The target is a GCN5-related N-acetyltransferase from Hyphomicrobiales, and the binder is an antibody Fv with a heavy chain (HC) and a light chain (LC).

Target sequence: MTDFQWVEKLAPEQYSEFHEFYSKEWWTSERTLDDVTHMLAHCDLLLFCLDAESRIAGFARVLTDFTFKAMVFDVIVSEKHRGQGLGQALVERILNQEKLKRVKSFELYCPERLVPFYEKLGFVKGTSSLLFNQR

Starting Fv: VH: QVQLVQSGAEVKKPGASVKVSCKAFGYTFTSYVIHWVRQAPGQGLEWVGWINPYFDVTNYAQKFQGRVTMTRDTSISTAYMELSRLRSDDTAVYYCAREPIDKMLLDIWGQGTMVTVSS VL: DIQMTQSPSSVSASVGDRVTIACRASESIEDLLNWYQQRPGKAPQLLIYAASSLQSGVPSRFSGSGSGTDFTLTINSLQPEDFATYYCQQGYSSSWTFGGGTKLEIK

Structure prediction before any mutation:
């Protein structure tokens, strides 16, 4: 299979490349480089997948108390690399992180279309309501 | 060559159980989901459920919940479907088929296993 | 469960004819609709995925179209090997379903 490199941190010179990669999704398209840089500094775990040319191919981020819950956000695979199992690989690596070993529950939000994908990775649809207070 | 090879035909009496095997060749077994689909004589295709061999996670059609168990042995790249409390309307050809993760399709099918349930 | 309705249930046609088979979902499945061909005594084979994409090795006389709830498989210029049963299948929900099948017979 294609050689991918997995890292938990980017060098500062990679932040513009990451922002270009990150902003291509419908839910991320209006997020500025400044806000994305701030976000990266405040996540409990970052996971980046780099291709053979050291370009960003995949990303996910986690917010957690390291004990009861970990929220998985922004599971993103570049369009060039979709259909190669990287979405599963991102999630698998998060679930197997040694520093998340104590976490009782991994949780995420997804569109209805992606529910079957995450069910195949062991997630189950919850019964709680999601309520917003948007600012 | 990528293929799925299933165990041979079975004849069972009502109330018994059957376990069908599906051995994978030519690809990384744990990178694909295995589905089971059955077809009664002269009838259409009916989805039974799936197993993800990597996570050992299953999902069954409601009709089969409580009677079907899907398992796997990753050391021999083999998936299994066991159907219990058999009745005559379980007579069918049982297929395994694989799903590439993220594709939601069945690209390779086993040859089928005829299970006949008769008194 | 999302119900998949195929029509017609059977069709008789001659070599060289154009045949169209319909599949309707009871609710929107976007483009997550696949078509399979099953020759007598054989396992099904994938023809079309994502409503309109041809599987590798499938002849260009096969085409698929549609989205949402209404889908069509078209076979242009039927060949002798095309006389088979065709099934649609939705991959949208957690519980997959197949259409009832359309048997294509030689006239």
């Amino acid at each position: 299979m294609t050689d991918f490199q997995w890292v938990e941190k980017l060098a500062p010179e990679q932040y513009s490349e990451f922002h270009e990669f990150y902003s291509k999704e419908w839910w991320t398209s209006e997020r500025t480089l400044d806000d994305v840089t701030h976000m990266l500094a405040h996540c409990d775990l970052l996971l980046f997948c780099l291709d053979a040319e050291s370009r960003i191919a995949g990303f996910a981020r986690v917010l957690t108390d390291f004990t009861f819950k970990a929220m998985v956000f922004d599971v993103i695979v570049s369009e060039k690399h979709r259909g190669q199992g990287l979405g599963q690989a991102l999630v698998e690596r998060i679930l197997n992180q040694e520093k998340l070993k104590r976490v009782k529950s991994f949780e995420l939000y997804c569109p209805e279309r992606l529910v079957p994908f995450y069910e195949k990775l062991g997630f189950v649809k919850g019964t709680s309501s999601l309520l917003f207070n948007q600012r | 060559q990528v293929q799925l090879v299933q165990s041979g035909a079975e004849v069972k009496k009502p109330g018994a159980s059957v376990k069908v095997s599906c051995k994978a060749f030519g690809y990384t077994f744990t990178s694909y989901v295995i589905h089971w689909v059955r077809q009664a004589p002269g009838q259409g295709l009916e989805w039974v459920g799936w197993i993800n061999p990597y996570f050992d996670v299953t999902n069954y059609a409601q009709k089969f919940q409580g009677r079907v168990t899907m398992t796997r042995d990753t050391s021999i790249s083999t998936a299994y479907m066991e159907l219990s409390r058999l009745r005559s309307d379980d007579t069918a050809v049982y297929y395994c088929a694989r799903e590439p993760i993220d594709k939601m399709l069945l690209d390779i099918w086993g040859q089928g296993t005829m299970v006949t349930v008769s008194s | 469960d999302i119900q998949m309705t195929q029509s017609p249930s059977s069709v008789s046609a001659s070599v060289g004819d154009r045949v169209t088979i319909a599949c309707r979902a009871s609710e929107s499945i976007e483009d997550l609709l696949n078509w399979y061909q099953q020759r007598p005594g054989k396992a099904p084979q994938l023809l079309i995925y994502a409503a309109s994409s041809l599987q590798s090795g499938v002849p260009s006389r096969f085409s698929g179209s549609g989205s949402g709830t209404d889908f069509t498989l078209t076979i242009n210029s039927l060949q002798p090997e095309d006389f088979a049963t065709y099934y649609c299948q939705q991959g949208y929900s957690s519980s997959w379903t197949f259409g009832g099948g359309t048997k294509l017979e030689i006239k």

The site was a largely helical patch, with target Gln88, Glu92 and Leu95 in one segment and Arg113 through Gly122 in another. In the starting model, target Lys120 formed a salt bridge with HC Glu99, lay against HC Val33 and HC Trp50, and made a backbone hydrogen bond with HC Asn52. HC Phe55 and HC Ile101 covered the hydrophobic surface nearby, while the LC reached target Arg113 and Glu119.

All the structures and binding outcomes here were computed, and none was measured. Numbering is sequential along each chain rather than by an antibody scheme. Each mutant was built on the best design so far, the incumbent, and compared with it.

## Mutant 1: HC Tyr54Phe/Glu99Lys

HC Tyr54, in CDR-H2, rested against target Glu92, and HC Glu99, in CDR-H3, paired with target Lys120. Predicted binding was much weaker, and the starting design remained the incumbent.

No reliable pose emerged. The charge reversal is the likelier culprit, since it would set one lysine against another, whereas the other swap removed only a hydroxyl. Neither was tested alone, however.

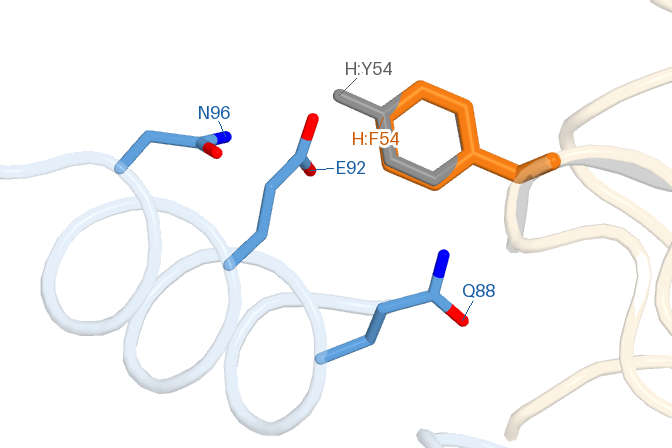
HC Tyr54Phe, with the mutant laid onto the earlier design's pose, showing the old side chain in gray, the new one in orange and target Gln88, Glu92 and Asn96 in blue. Each close-up shows one of several predicted models, with close polar atoms joined by dashes; a bond that most other predictions lack is treated as absent in the text.

## Mutant 2: HC Thr30Ser/Val57Ile

HC Thr30, in CDR-H1, grazed target Gln88, and HC Val57, in CDR-H2, sat against target Gly122. Predicted binding was essentially unchanged, so the incumbent stayed.

Both new residues kept the contacts of the old ones. These positions seemed able to tolerate a methyl group more or less.

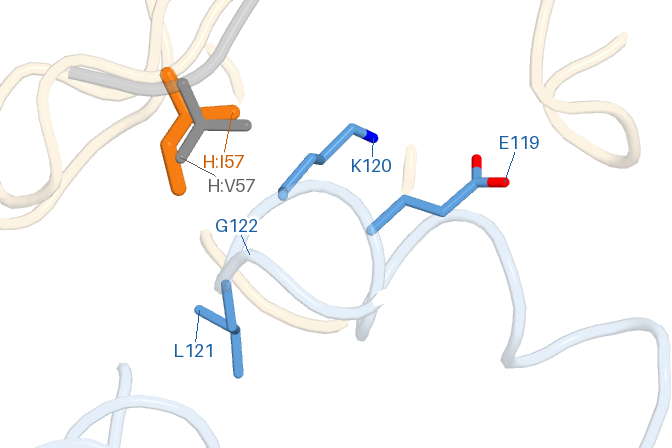
HC Val57Ile beside target Glu119, Lys120, Leu121 and Gly122.

## Mutant 3: HC Tyr54Ala/Lys103Leu

One swap removed the HC Tyr54 ring that lay on target Glu92. The other replaced HC Lys103, a CDR-H3 residue that just brushed target Gly83. This mutant was a better predicted binder and became the incumbent.

HC Ala54 only skimmed target Gln88, but HC Leu103 settled onto target Gly83. Hydrogen bonds appeared from HC Asp102 to that glycine's backbone, and from HC Asn52 and the HC Thr30 backbone to target Gln88. Glycine leaves the main chain exposed, and leucine may lie against it more readily than a flexible, charged lysine does, though this pair alone could not assign the credit.

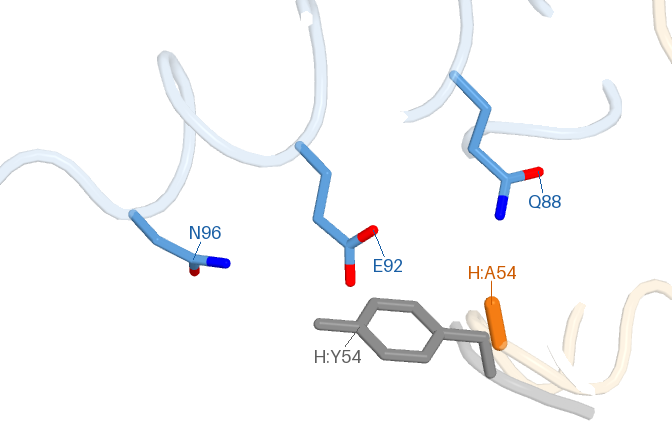
HC Tyr54Ala with target Gln88, Glu92 and Asn96.

## Mutant 4: HC Ala54Lys/Ile101Tyr

HC Ala54 had little contact with target Gln88, whereas HC Ile101, in CDR-H3, nestled among target Gln88, Phe117, Lys120 and Leu121. Together the swaps were predicted to impair binding severely, and both were dropped.

HC Lys54 formed a salt bridge with target Glu92, but HC Tyr101 lay on target Gly85, away from the isoleucine's partners. Target Gln88 lost its hydrogen bonds to HC Thr30 and HC Asn52 and its contact with HC Phe55. Tyrosine was probably too large for the niche, although the lysine may share the blame.

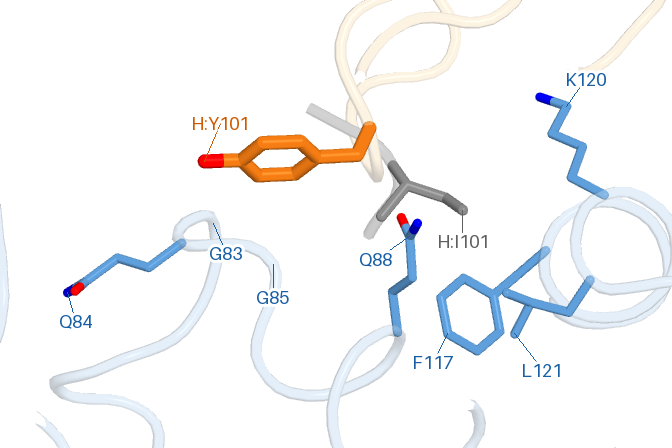
HC Ile101Tyr among target residues including Gly85, Gln88, Phe117, Lys120 and Leu121.

## Mutant 5: HC Phe55Arg/LC Leu32Gln

HC Phe55, in CDR-H2, covered target Gln88, Glu92 and Leu121, and LC Leu32, in CDR-L1, leaned on target Arg113. Predicted binding was greatly reduced, and the incumbent held.

HC Arg55 made a salt bridge with target Glu92 and a hydrogen bond to the backbone of target Leu121. LC Gln32 found no stable partner, and target Arg113 also lost its packing with LC Glu30 and its salt bridge with LC Asp31. The new polar contacts apparently could not repay the loss of nonpolar packing, though each swap's share is unknown.

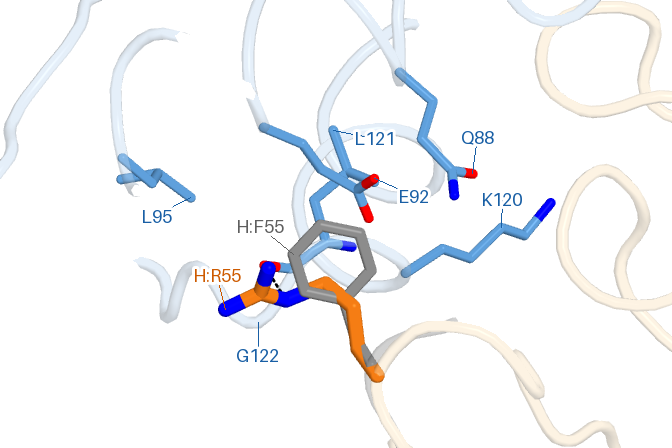
HC Phe55Arg with target Gln88, Glu92, Leu95 and Lys120 through Gly122.

## Mutant 6: HC Val57Phe/Ile101Leu

HC Val57 touched target Gly122, and HC Ile101 filled the niche beside target Phe117 and Leu121. The mutant was a poorer predicted binder and was set aside.

HC Phe57 reached target Leu121 as well as Gly122, and HC Leu101 kept the isoleucine's partners. Contacts grew along the target loop from Arg82 to Gln84, while HC Phe55 came away from target Gln88. These shifts do not readily explain the result.

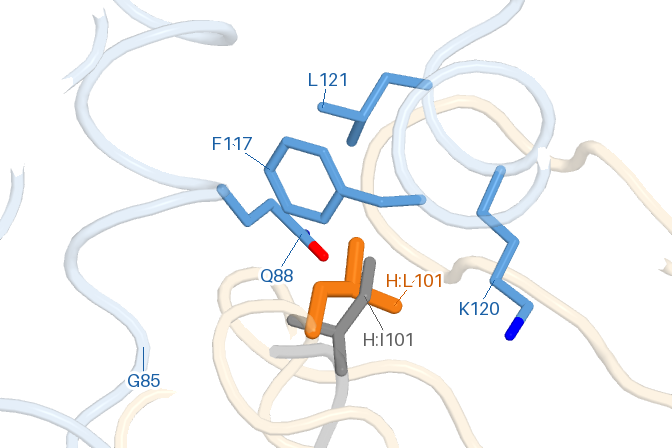
HC Ile101Leu amid target Gly85, Gln88, Phe117, Lys120 and Leu121.

## Mutant 7: HC Ile101Phe/LC Ser93Glu

Here an aromatic ring replaced HC Ile101 in the same niche, and an acid replaced LC Ser93, a CDR-L3 residue that scarcely reached target Pro116. The pair was predicted to diminish binding sharply and was not kept.

Each new side chain met the same target residues as before. Elsewhere, HC Val33 parted from target Lys120, HC Asp102 lost its hydrogen bond to target Gly83, and LC Asp31 lost its salt bridge to target Arg113. The ring may have wedged the surfaces apart, although an effect of the added charge cannot be excluded.

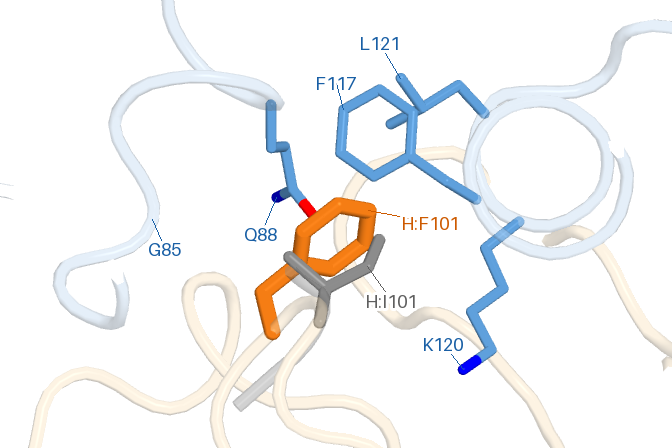
HC Ile101Phe with target Gly85, Gln88, Phe117, Lys120 and Leu121.

## Mutant 8: HC Val57Glu/Leu103Ser

HC Val57 and HC Leu103 each lay against a target glycine, Gly122 and Gly83 respectively. With both made polar, predicted binding was far weaker, and the incumbent stood.

The complex could not be modelled with confidence. Plausibly, serine gave up the leucine's packing, while glutamate brought a negative charge near backbone carbonyls and target Glu119.

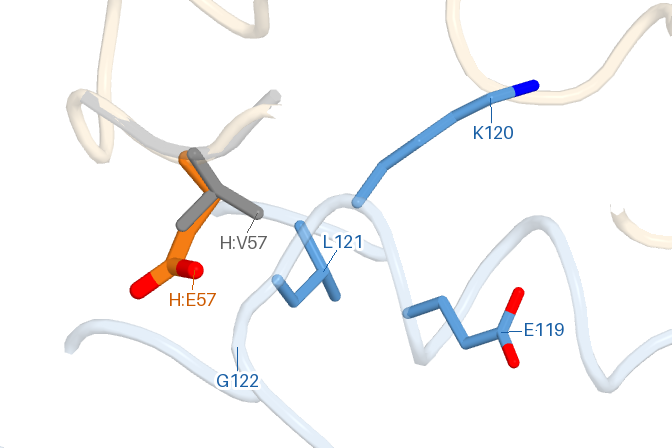
HC Val57Glu and target Glu119, Lys120, Leu121 and Gly122.

## Mutant 9: LC Leu32Tyr

This single swap enlarged the LC residue that supported target Arg113. Predicted binding was reduced, so the leucine stayed.

LC Tyr32 made only glancing contact with the arginine, which lost its salt bridges to LC Glu30 and LC Asp31. Glutamine had accompanied a similar loss in mutant 5, suggesting that leucine holds target Arg113 where the acidic side chains can reach it.

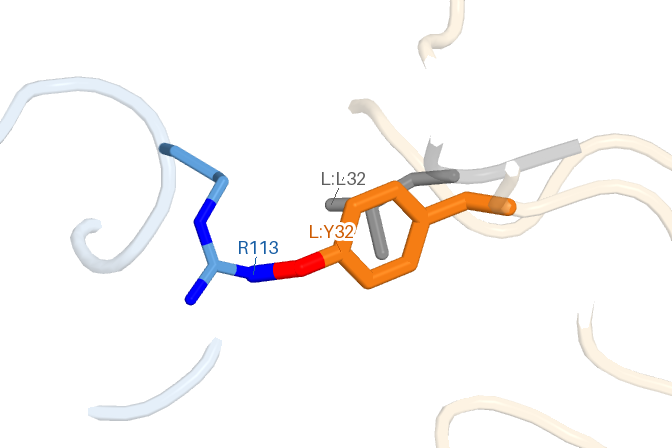
LC Leu32Tyr next to target Arg113.

## Mutant 10: HC Ala54Tyr

HC Ala54, still just brushing target Gln88, was returned to the original tyrosine. The swap was predicted to boost binding, and this mutant became the incumbent.

The ring again lay on target Glu92, now with a hydrogen bond to target Asn96. HC Tyr32 and HC Pro100 engaged target Gly83, and HC Asp102 touched target Arg82. This design differed from the start only by HC Lys103Leu, so the gain in mutant 3 could now be traced to the leucine, which had outweighed the cost of the alanine.

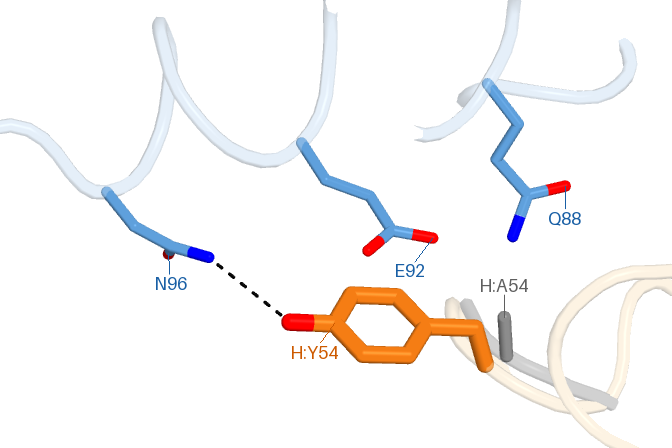
HC Ala54Tyr beside target Gln88, Glu92 and Asn96.

## Mutant 11: HC Leu105Phe

HC Leu105, in CDR-H3, had no consistent contact with the target. Swapping it made a much poorer predicted binder, and the incumbent was retained.

HC Phe105 did not engage the target either, yet HC Tyr32 and HC Pro100 lost hold of target Gly83, and the HC Tyr54 hydrogen bond moved from target Asn96 to Glu92. The effect was presumably indirect, perhaps through crowding within the antibody that shifted its loops.

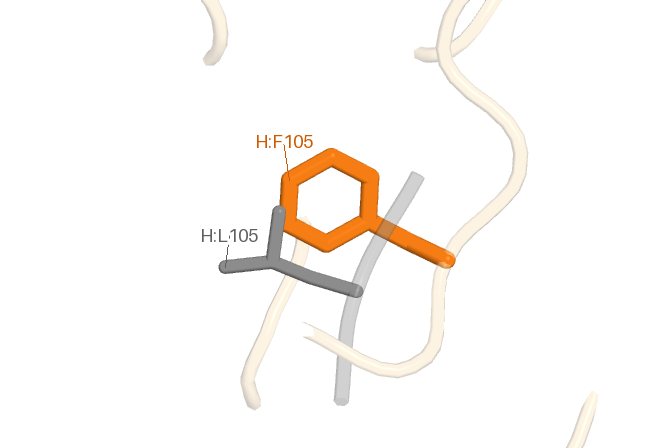
HC Leu105Phe, with no target residue near enough to be drawn.

## Mutant 12: HC Val33Ala/Leu105Phe

The same swap at the noncontacting HC Leu105 now came with a trimming of HC Val33, the CDR-H1 residue against target Lys120. Predicted binding was improved, and both swaps passed into the new incumbent.

HC Ala33 still touched target Lys120, and HC Phe105 still had no steady contact. HC Asn52 gained packing against target Lys120, and HC Asp102 traded target Arg82 for Phe117. Only the alanine separated this design from mutant 11, so it accounted for the rescue, possibly by making room for the ring. Whether it would help without the phenylalanine was not tested.

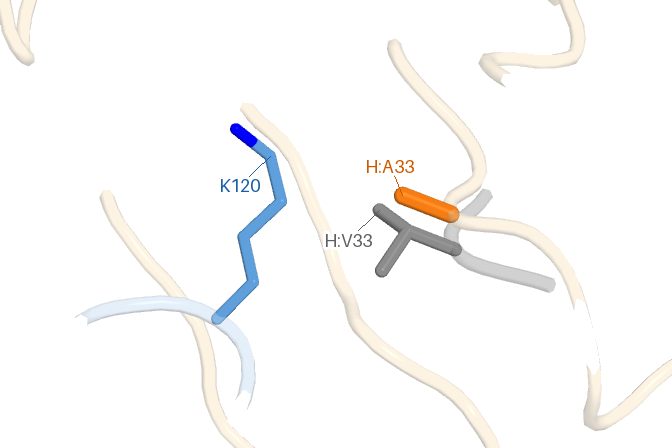
HC Val33Ala next to target Lys120.

## Mutant 13: HC Asp102Ile

HC Asp102 hydrogen-bonded to the backbone of target Gly83 and lay against target Phe117. Isoleucine was predicted to impair binding greatly, and the aspartate was kept.

There was no trustworthy pose to inspect. An isoleucine side chain cannot form hydrogen bonds, so the swap probably removed an anchor on the target loop, and its branched shape may also have fitted badly.

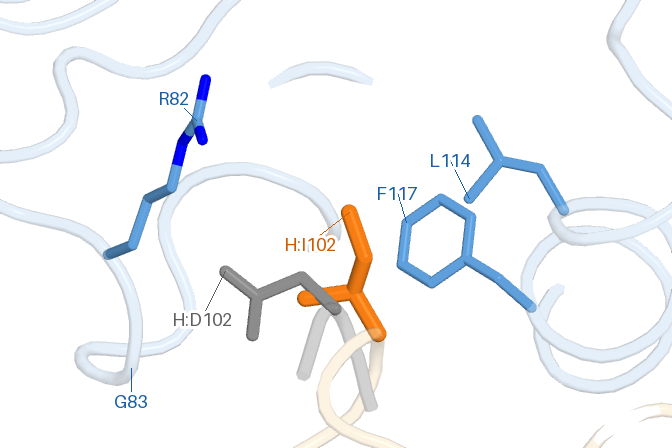
HC Asp102Ile and target Arg82, Gly83, Leu114 and Phe117.

## Mutant 14: HC Tyr54Lys

In the incumbent, HC Tyr54 both rested on target Glu92 and hydrogen-bonded to it. With lysine there, predicted binding was much weaker, and the swap was discarded.

HC Lys54 touched target Gln88 and formed a salt bridge with target Glu92. However, HC Tyr32 and HC Pro100 released target Gly83, and HC Ile101 lost contact with target Lys120. Since alanine also trailed tyrosine, the ring seems to give a support that neither a small side chain nor a flexible ion pair supplies.

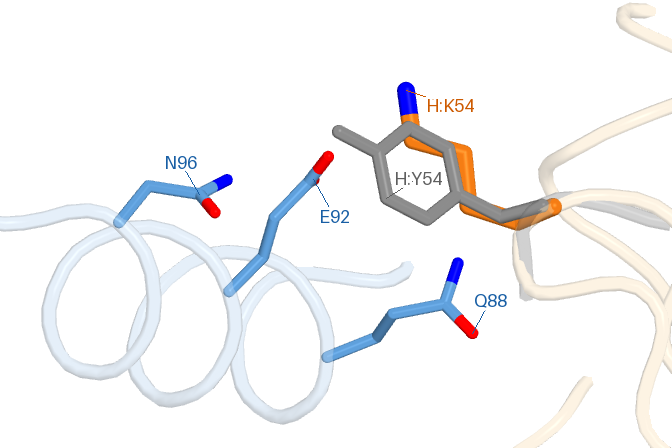
HC Tyr54Lys with target Gln88, Glu92 and Asn96.

## The final design and what the site favors

The best design was mutant 12, which carried HC Val33Ala/Lys103Leu/Leu105Phe and an unaltered LC. Its interface was modelled with confidence, and its predicted binding was far stronger than that of the starting Fv.

Final Fv: VH: QVQLVQSGAEVKKPGASVKVSCKAFGYTFTSYAIHWVRQAPGQGLEWVGWINPYFDVTNYAQKFQGRVTMTRDTSISTAYMELSRLRSDDTAVYYCAREPIDLMFLDIWGQGTMVTVSS VL: DIQMTQSPSSVSASVGDRVTIACRASESIEDLLNWYQQRPGKAPQLLIYAASSLQSGVPSRFSGSGSGTDFTLTINSLQPEDFATYYCQQGYSSSWTFGGGTKLEIK

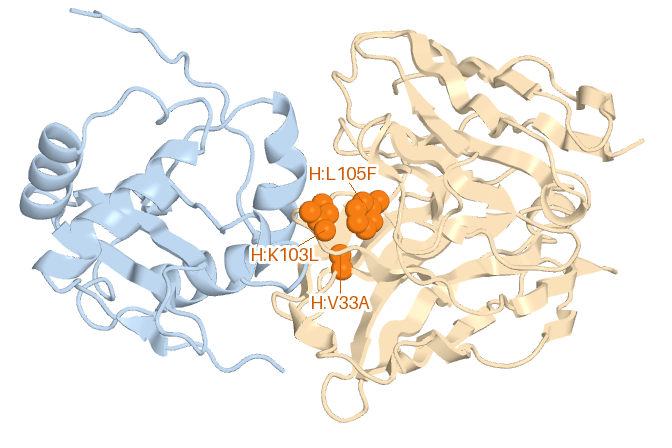
The whole final complex, with the target in pale blue, the binder in pale orange and the side chains that differ from the start as orange spheres.

The predictions favor a binder that surrounds target Lys120 with an acid at HC 99 and close packing from HC Ala33, Trp50, Asn52 and Ile101. Along the target helix bearing Gln88 and Glu92, they favor aromatic rings at HC 54 and 55. The target loop at Gly83 is suited by leucine at HC 103 beside a hydrogen-bonding aspartate at HC 102, and target Arg113 by leucine at LC 32 beside acids at LC 30 and 31. Behind the interface, phenylalanine at HC 105 was favored only with the smaller side chain at HC 33.

They argue against trading the CDR-H2 rings for positive charges, even though these can pair with target Glu92, and against replacing HC Asp102 or LC Leu32. On the less certain evidence of paired swaps, they also discourage aromatic bulk at HC 101 and polar side chains at HC 57 and 103, where nonpolar ones lie against the target's glycines.